The target is an ankyrin repeat domain-containing protein from Burkholderia, possibly a single domain of it.

Target sequence: MSITWDGITGADVLDDAQVASRHALADAARDGAWATMLGLVAKQSSLVNATRLGGTSRYTPLHQAAYGGAPEEVVVELLQLGAWRMLRDAQGARPVDLAEQRGHRHLVALLTPQPRRFVPDGTLRDIQHHFHDMIRGRIAHLRVDALRLPELEPLLELDAKADSMWFGVPGMYGGFGYALHADGAAAVLVSKSWSRVVGGSGQRHEITADGCTLVEEGFV

Starting minibinder: NKKLEELINEIESASNKLAQKVFNFFDSKGSKKAKDETKAEIEELREELEELLEKFEKEAKKNNDGFGPFEHELRENIDFLEDVEEMIFKK

Predicted starting complex, target first:
Amino acid sequence: MSITWDGITGADVLDDAQVASRHALADAARDGAWATMLGLVAKQSSLVNATRLGGTSRYTPLHQAAYGGAPEEVVVELLQLGAWRMLRDAQGARPVDLAEQRGHRHLVALLTPQPRRFVPDGTLRDIQHHFHDMIRGRIAHLRVDALRLPELEPLLELDAKADSMWFGVPGMYGGFGYALHADGAAAVLVSKSWSRVVGGSGQRHEITADGCTLVEEGFV
Amino acid sequence: NKKLEELINEIESASNKLAQKVFNFFDSKGSKKAKDETKAEIEELREELEELLEKFEKEAKKNNDGFGPFEHELRENIDFLEDVEEMIFKK
Repeated sequence: MSITWDGITGADVLDDAQVASRHALADAARDGAWATMLGLVAKQSSLVNATRLGGTSRYTPLHQAAYGGAPEEVVVELLQLGAWRMLRDAQGARPVDLAEQRGHRHLVALLTPQPRRFVPDGTLRDIQHHFHDMIRGRIAHLRVDALRLPELEPLLELDAKADSMWFGVPGMYGGFGYALHADGAAAVLVSKSWSRVVGGSGQRHEITADGCTLVEEGFV
Repeated sequence: NKKLEELINEIESASNKLAQKVFNFFDSKGSKKAKDETKAEIEELREELEELLEKFEKEAKKNNDGFGPFEHELRENIDFLEDVEEMIFKK
């Protein structure tokens, strides 16, 4: 089973029901309607880290809970539903940063990241840059504007029980499955991607701070 | 045409969900029960996508322009369904 990187920031690639769900979630979170917000995420947990369509803040439900000073129970439930402590908003702030800035001290311990693996910031940033370049190259023909490409910091805190991350791209009929291997400066992101199941479109890349290498093609 | 645009968005939504389930099916190292559950989800999504494609073709016949700008997307979804059938259900 894979954990989803959503990445969708615009309504054009969503049906009406999906657009309505995302707006309802964003509104409930902004307004501090915590029970409504949790109910919406529980019904569709893939949205737990979604941001407002067409929005500029990149606040997730966890960012909104941190900013608004939600009860601890609300934050605990969001985390149990898969909210990421390490995802940054448009200003680079994590939910814990917002709680600190707003004086919501009851949330700081709960929102403090607890990484399970350690990769130097520069190394991870370089890996992410190369991963994004490879993604852009593979999807250049799809004209999918306003995608938020996968940010890798959440991988540092994720449970090792996850099989891999999944980033589906509208119109690709496939996407990118990825997982981080090894620690430290030797960290490697392994990406498996395909645009269709048959036809030999599969690619496996190994991505380090030094670059991106295609290591297998065809049926990967 | 607003109806065709709505249908193509539903088609793309269904195909995106199907792609993730196909990935989960092949990437999973879980139990036979887990794989069987994913396969059932794939079948359900495949049927949904087939119904949407049929609706799109029916609505497009009412349009003097035929499929118009959506011909490529329709062809890609038909090919994707054929790929899923071959890889998941045929042996």

Every structure and binding effect described here is computed; none has been measured.

## Variant 1: D27L+D83W

With D27L+D83W, the complex is predicted to be more loosely bound. In the starting design, our first reference, binder D27 hydrogen-bonds to target S164, while D83 forms a salt bridge with target R196 and rests against V198. Neither leucine nor tryptophan can reproduce those polar links, but the variant has no reliable pose to show which swap matters.

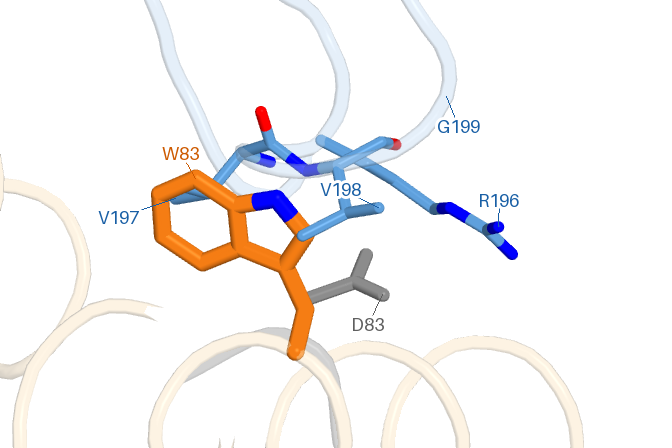
D83W, overlaid on the reference pose near target R196 and V198, with the old side chain gray, the new one orange and target residues blue. These views use one predicted model apiece and draw its polar contacts as dashes; some don't hold up in repeat predictions, and the text doesn't count them.

## Variant 2: D83K

Grafting D83K onto the reference improves its predicted grip. This helix 3 position gives up its salt bridge to target R196 and lies against V220, a contact that may suit lysine's long hydrocarbon stem. The pose shifts, adding binder contacts with target M1, W166 and P170 while shedding hydrogen bonds to Y173 and Q18. The salt bridge appears dispensable, and this variant becomes the reference.

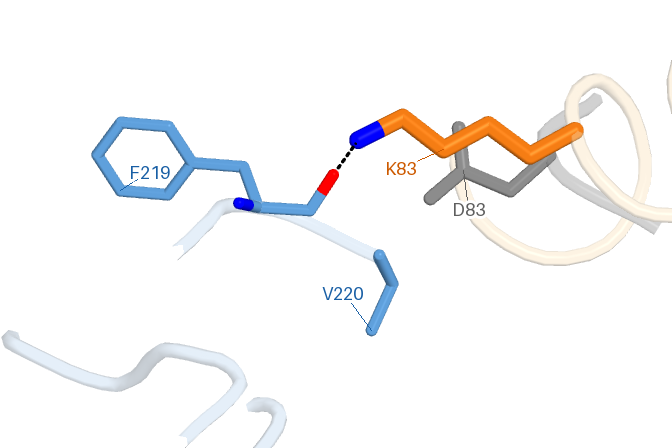
D83K beside target F219 and V220, with the old binder overlaid on the new pose.

## Variant 3: I11A

What I11A does is sharply reduce predicted binding, leaving no dependable pose. Binder I11 only grazes target Y173, so its contacts hardly explain this. It may instead support the packing of helix 1 within the binder.

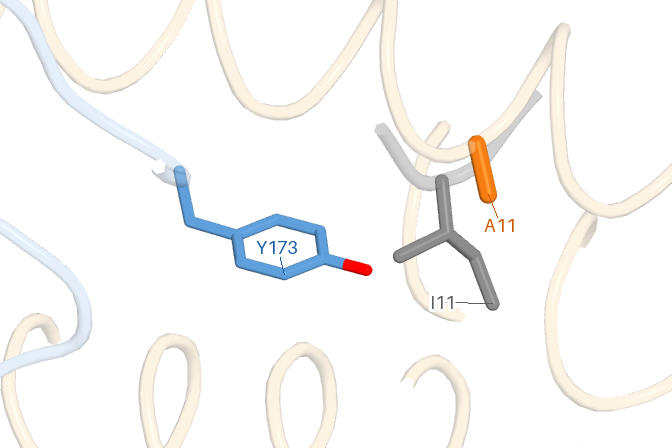
I11A near target Y173.

## Variant 4: E12V+N77M+F80V

For E12V+N77M+F80V, the predicted consequence is a large loss. In the reference, binder E12 lies against target P170 and Y173 and hydrogen-bonds to the G171 backbone, while N77 touches Y173 and F80 touches R196. The valines shorten two side chains and remove that hydrogen bond, but no clear pose emerges and the effects cannot be separated.

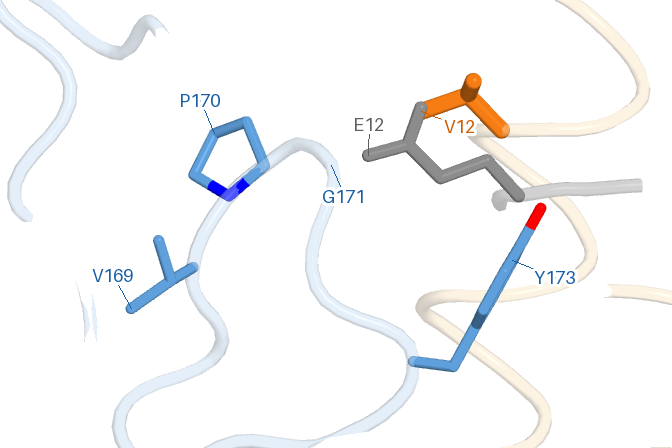
E12V by target P170, G171 and Y173.

## Variant 5: N9Q+E12R

N9Q+E12R makes predicted binding much weaker, with no settled pose. Binder N9 has no lasting target contact, which casts suspicion on E12R: arginine reverses the charge and cannot accept a backbone hydrogen bond as glutamate can.

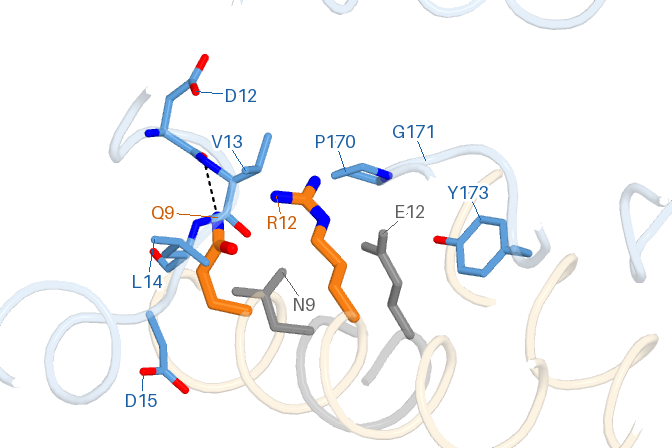
N9Q+E12R near target D12, D15, P170, G171 and Y173.

## Variant 6: E12L+F80L

With E12L+F80L, the modelled complex seems far more loosely bound. Binder L12 still meets target Y173 but loses P170 and the G171 hydrogen bond. As the pose shifts, L80 trades target R196 for W194 and F219, and binder F23 leaves W194. The new hydrophobic contacts apparently do not make up the difference.

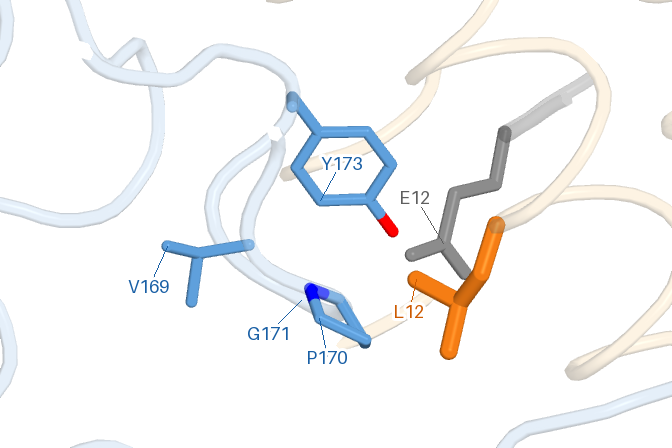
E12L next to target P170, G171 and Y173.

## Variant 7: Q20Y+F80Y

Adding Q20Y+F80Y greatly loosens the predicted grip. Binder Q20 hydrogen-bonds to target S2 and T4 and leans on W166, where a rigid ring may fit poorly. F80 gains a hydroxyl near target R196. Without a trustworthy pose, either could be responsible.

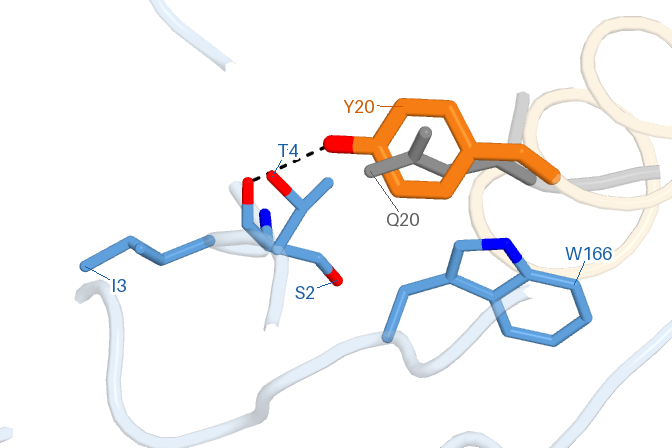
Q20Y among target S2, T4 and W166.

## Variant 8: A19T+Q20K+N24D

The effect of A19T+Q20K+N24D is to boost predicted binding. All three sit on helix 1. Where A19 touched only target W166, T19 also reaches G174 and W194 and hydrogen-bonds to R196, plausibly because threonine offers both a methyl and a hydroxyl. K20 retains target S2 and W166 but lets go of T4, and D24 preserves asparagine's contacts with M1 and S2. Position 19 gains the most contacts, though no swap is tested alone. All three enter the reference.

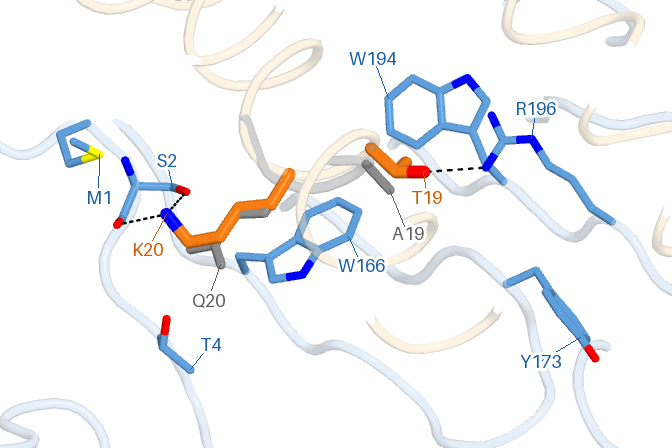
A19T+Q20K with target S2, T4, W166, W194 and R196.

## Variant 9: E12L

For E12L, the computed result is a steep loss, with no reliable pose. Binder E12 packs along target P170, G171 and Y173 and hydrogen-bonds to the G171 backbone. Leucine offers packing but no polar tip, so this single swap suggests that the tip matters.

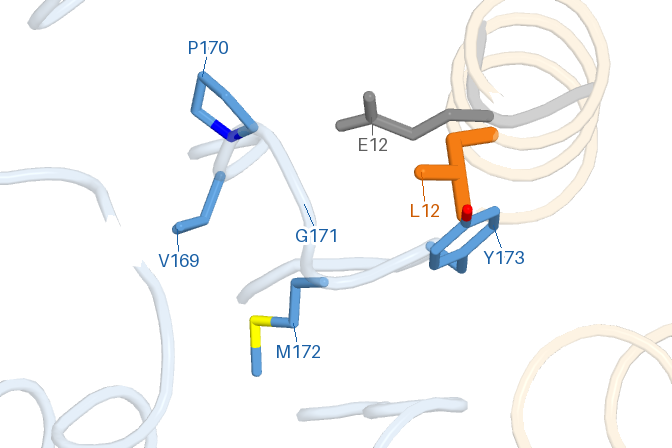
E12L overlaid on the reference pose at target P170, G171 and Y173.

## Variant 10: E73R

E73R makes predicted binding far weaker. From helix 3, binder E73 rests on target Y173 and V197, whereas arginine merely brushes Y173. Binder E76 picks up V197, but helix 1 loses contacts with target S164, G174 and W194. The longer, oppositely charged side chain seems to disturb the wider fit.

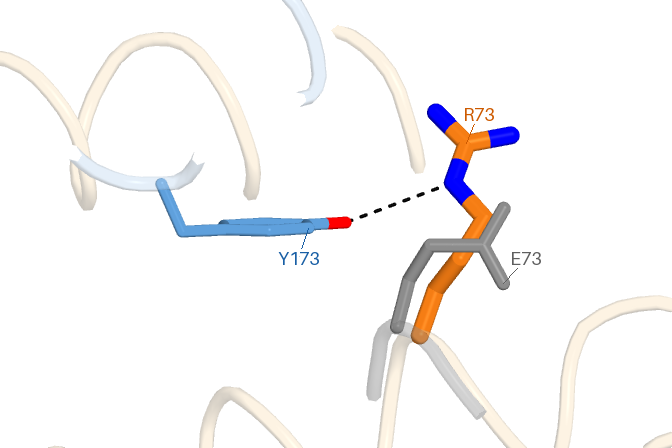
E73R near target Y173, with the old binder overlaid on the new pose.

## Variant 11: F23H+D24N+K29H

With F23H+D24N+K29H, the complex is expected to be much more loosely bound, and its pose is uncertain. Binder F23 nestles among target S2, S164, W166, G177, K192 and W194, a site that smaller, more polar histidine may fill poorly. K29H also replaces a loop lysine that forms a salt bridge with target D163. D24N is less suspect, since asparagine earlier made the same contacts as aspartate.

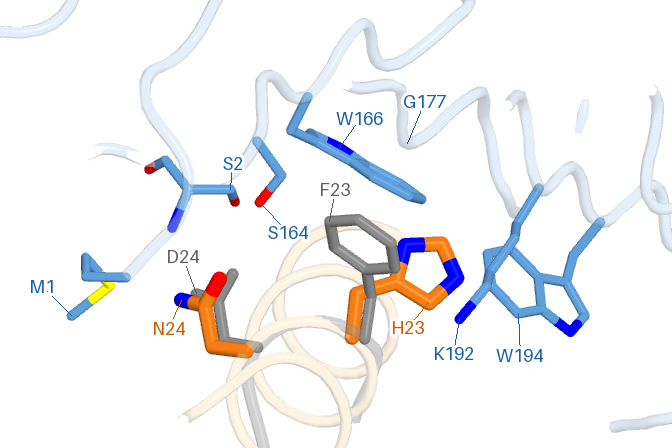
F23H+D24N overlaid on the reference pose near target M1, S2, W166 and W194.

## Variant 12: E12Y+F23W

Introducing E12Y+F23W severely loosens the predicted grip. Tryptophan may be too bulky for the site binder F23 occupies by target W166 and W194. However, losing E12's hold on target G171 could by itself explain the result, and there is no firm pose to consult.

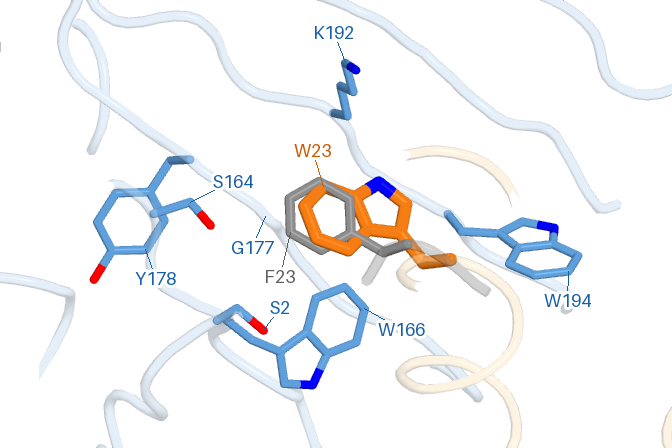
F23W amid target S164, W166, G177, K192 and W194.

## Variant 13: E6R+K17Y

What E6R+K17Y does is raise predicted binding. Neither helix 1 position touches the target consistently, before or after. Elsewhere, binder N16 gains a hydrogen bond to the target's V169 backbone and packs against G174, while D27 loses a salt bridge to target K192. The benefit may be indirect, through the seating of the helix. Both swaps join the reference.

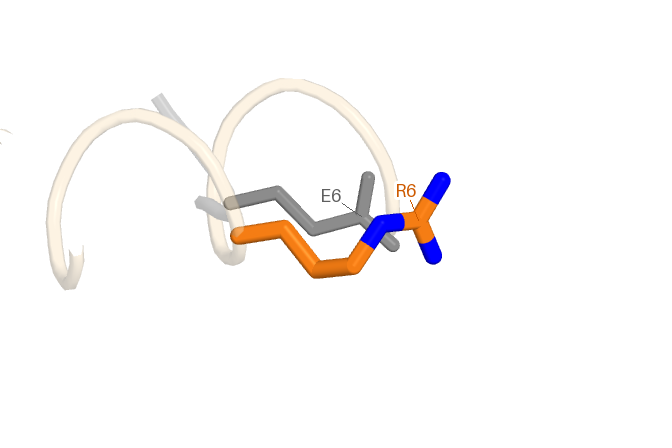
E6R, with no target residue close enough to draw.

## Variant 14: N9R+E73R

For N9R+E73R, the prediction is a loss. Unlike asparagine, binder R9 reaches the target, touching D12 and D15 and hydrogen-bonding to the D12 backbone. But R73 again gives up target V197 and most of its hold on Y173, and binder N16 loses its recent gains. A new contact does not guarantee a better complex.

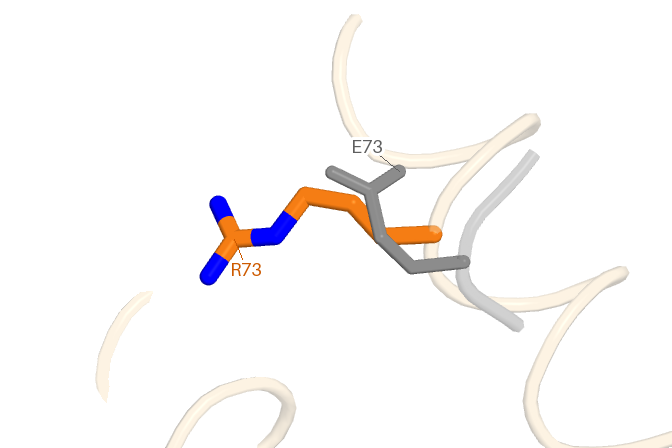
E73R, with the old binder overlaid on the new pose and no target residue close enough to draw.

## Variant 15: K32E+P69E

K32E+P69E makes predicted binding weaker. Neither site, in helix 2 and a loop respectively, engages the target steadily with either residue. Still, binder E12, N16 and K83 lose contacts with target G171, V169 and V220, in that order. Added negative charge or a more flexible loop could be responsible, but the contacts leave the cause open.

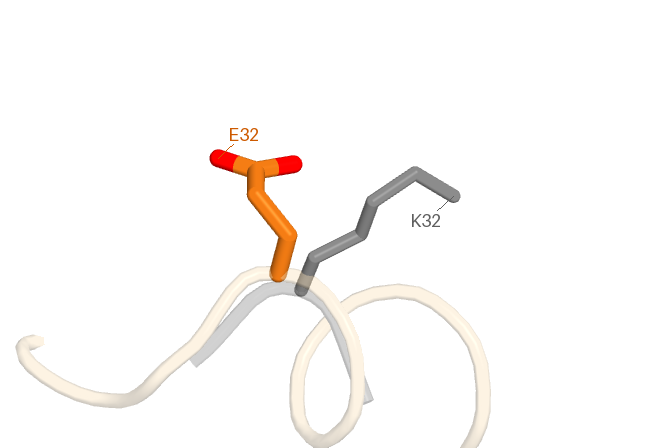
K32E, with no target residue near enough to show.

## Variant 16: E73R

With E73R on the present reference, the modelled complex seems far more loosely bound. Arginine again abandons target V197 and only skims Y173. Binder E12 moves its hydrogen bond from target G171 to Y173, and S15 loses its bond to the Y173 backbone. Next to variant 14, this hints that N9R softens the damage.

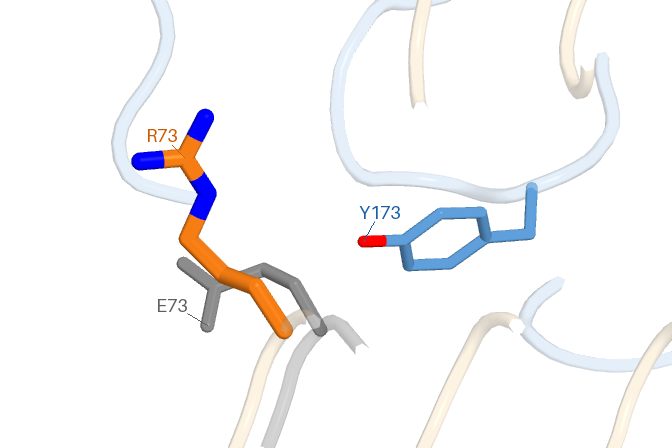
E73R by target Y173, with the old binder overlaid on the new pose.

## What the predictions favor

The best design is variant 13, carrying E6R+K17Y+A19T+Q20K+N24D+D83K. It is predicted to bind far better than the start, with a confidently modelled interface.

Final minibinder: NKKLERLINEIESASNYLTKKVFDFFDSKGSKKAKDETKAEIEELREELEELLEKFEKEAKKNNDGFGPFEHELRENIDFLEKVEEMIFKK

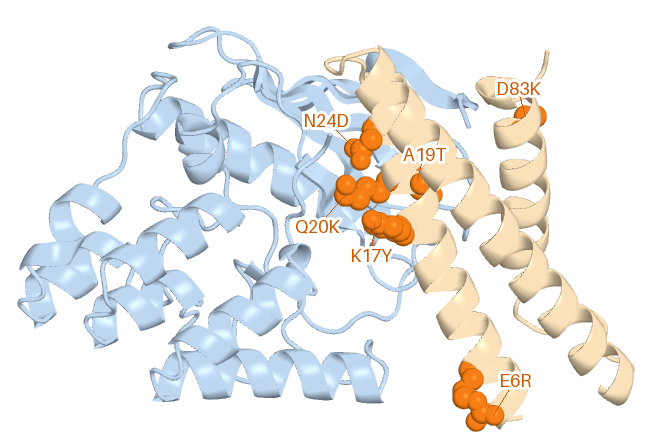
The final complex, with the target pale blue, the binder pale orange and side chains that differ from the start as orange spheres.

On binder helix 1, the predictions favor polar side chains that can hydrogen-bond to the backbone of the target's V169–G174 loop: E12, S15 and N16. Further along, they favor small, polar T19 and aromatic F23 against target W166 and W194, with K20 and D24 bonding to target S2. Binder D27 and K29 add polar links to target S164 and D163, though neither is tested alone.

On helix 3, they favor glutamate at 73 against target Y173 and V197, and lysine over aspartate at 83 beside target V220. Binder F80 packs between target R196 and V220 and is worth keeping, although it is only ever swapped in combination.

The clearest things to avoid are leucine at 12, arginine at 73 and alanine at 11, each costly on its own. Every other replacement of E12, and both replacements of F23, also appear in variants predicted to bind much more weakly, so these positions are best left as they are.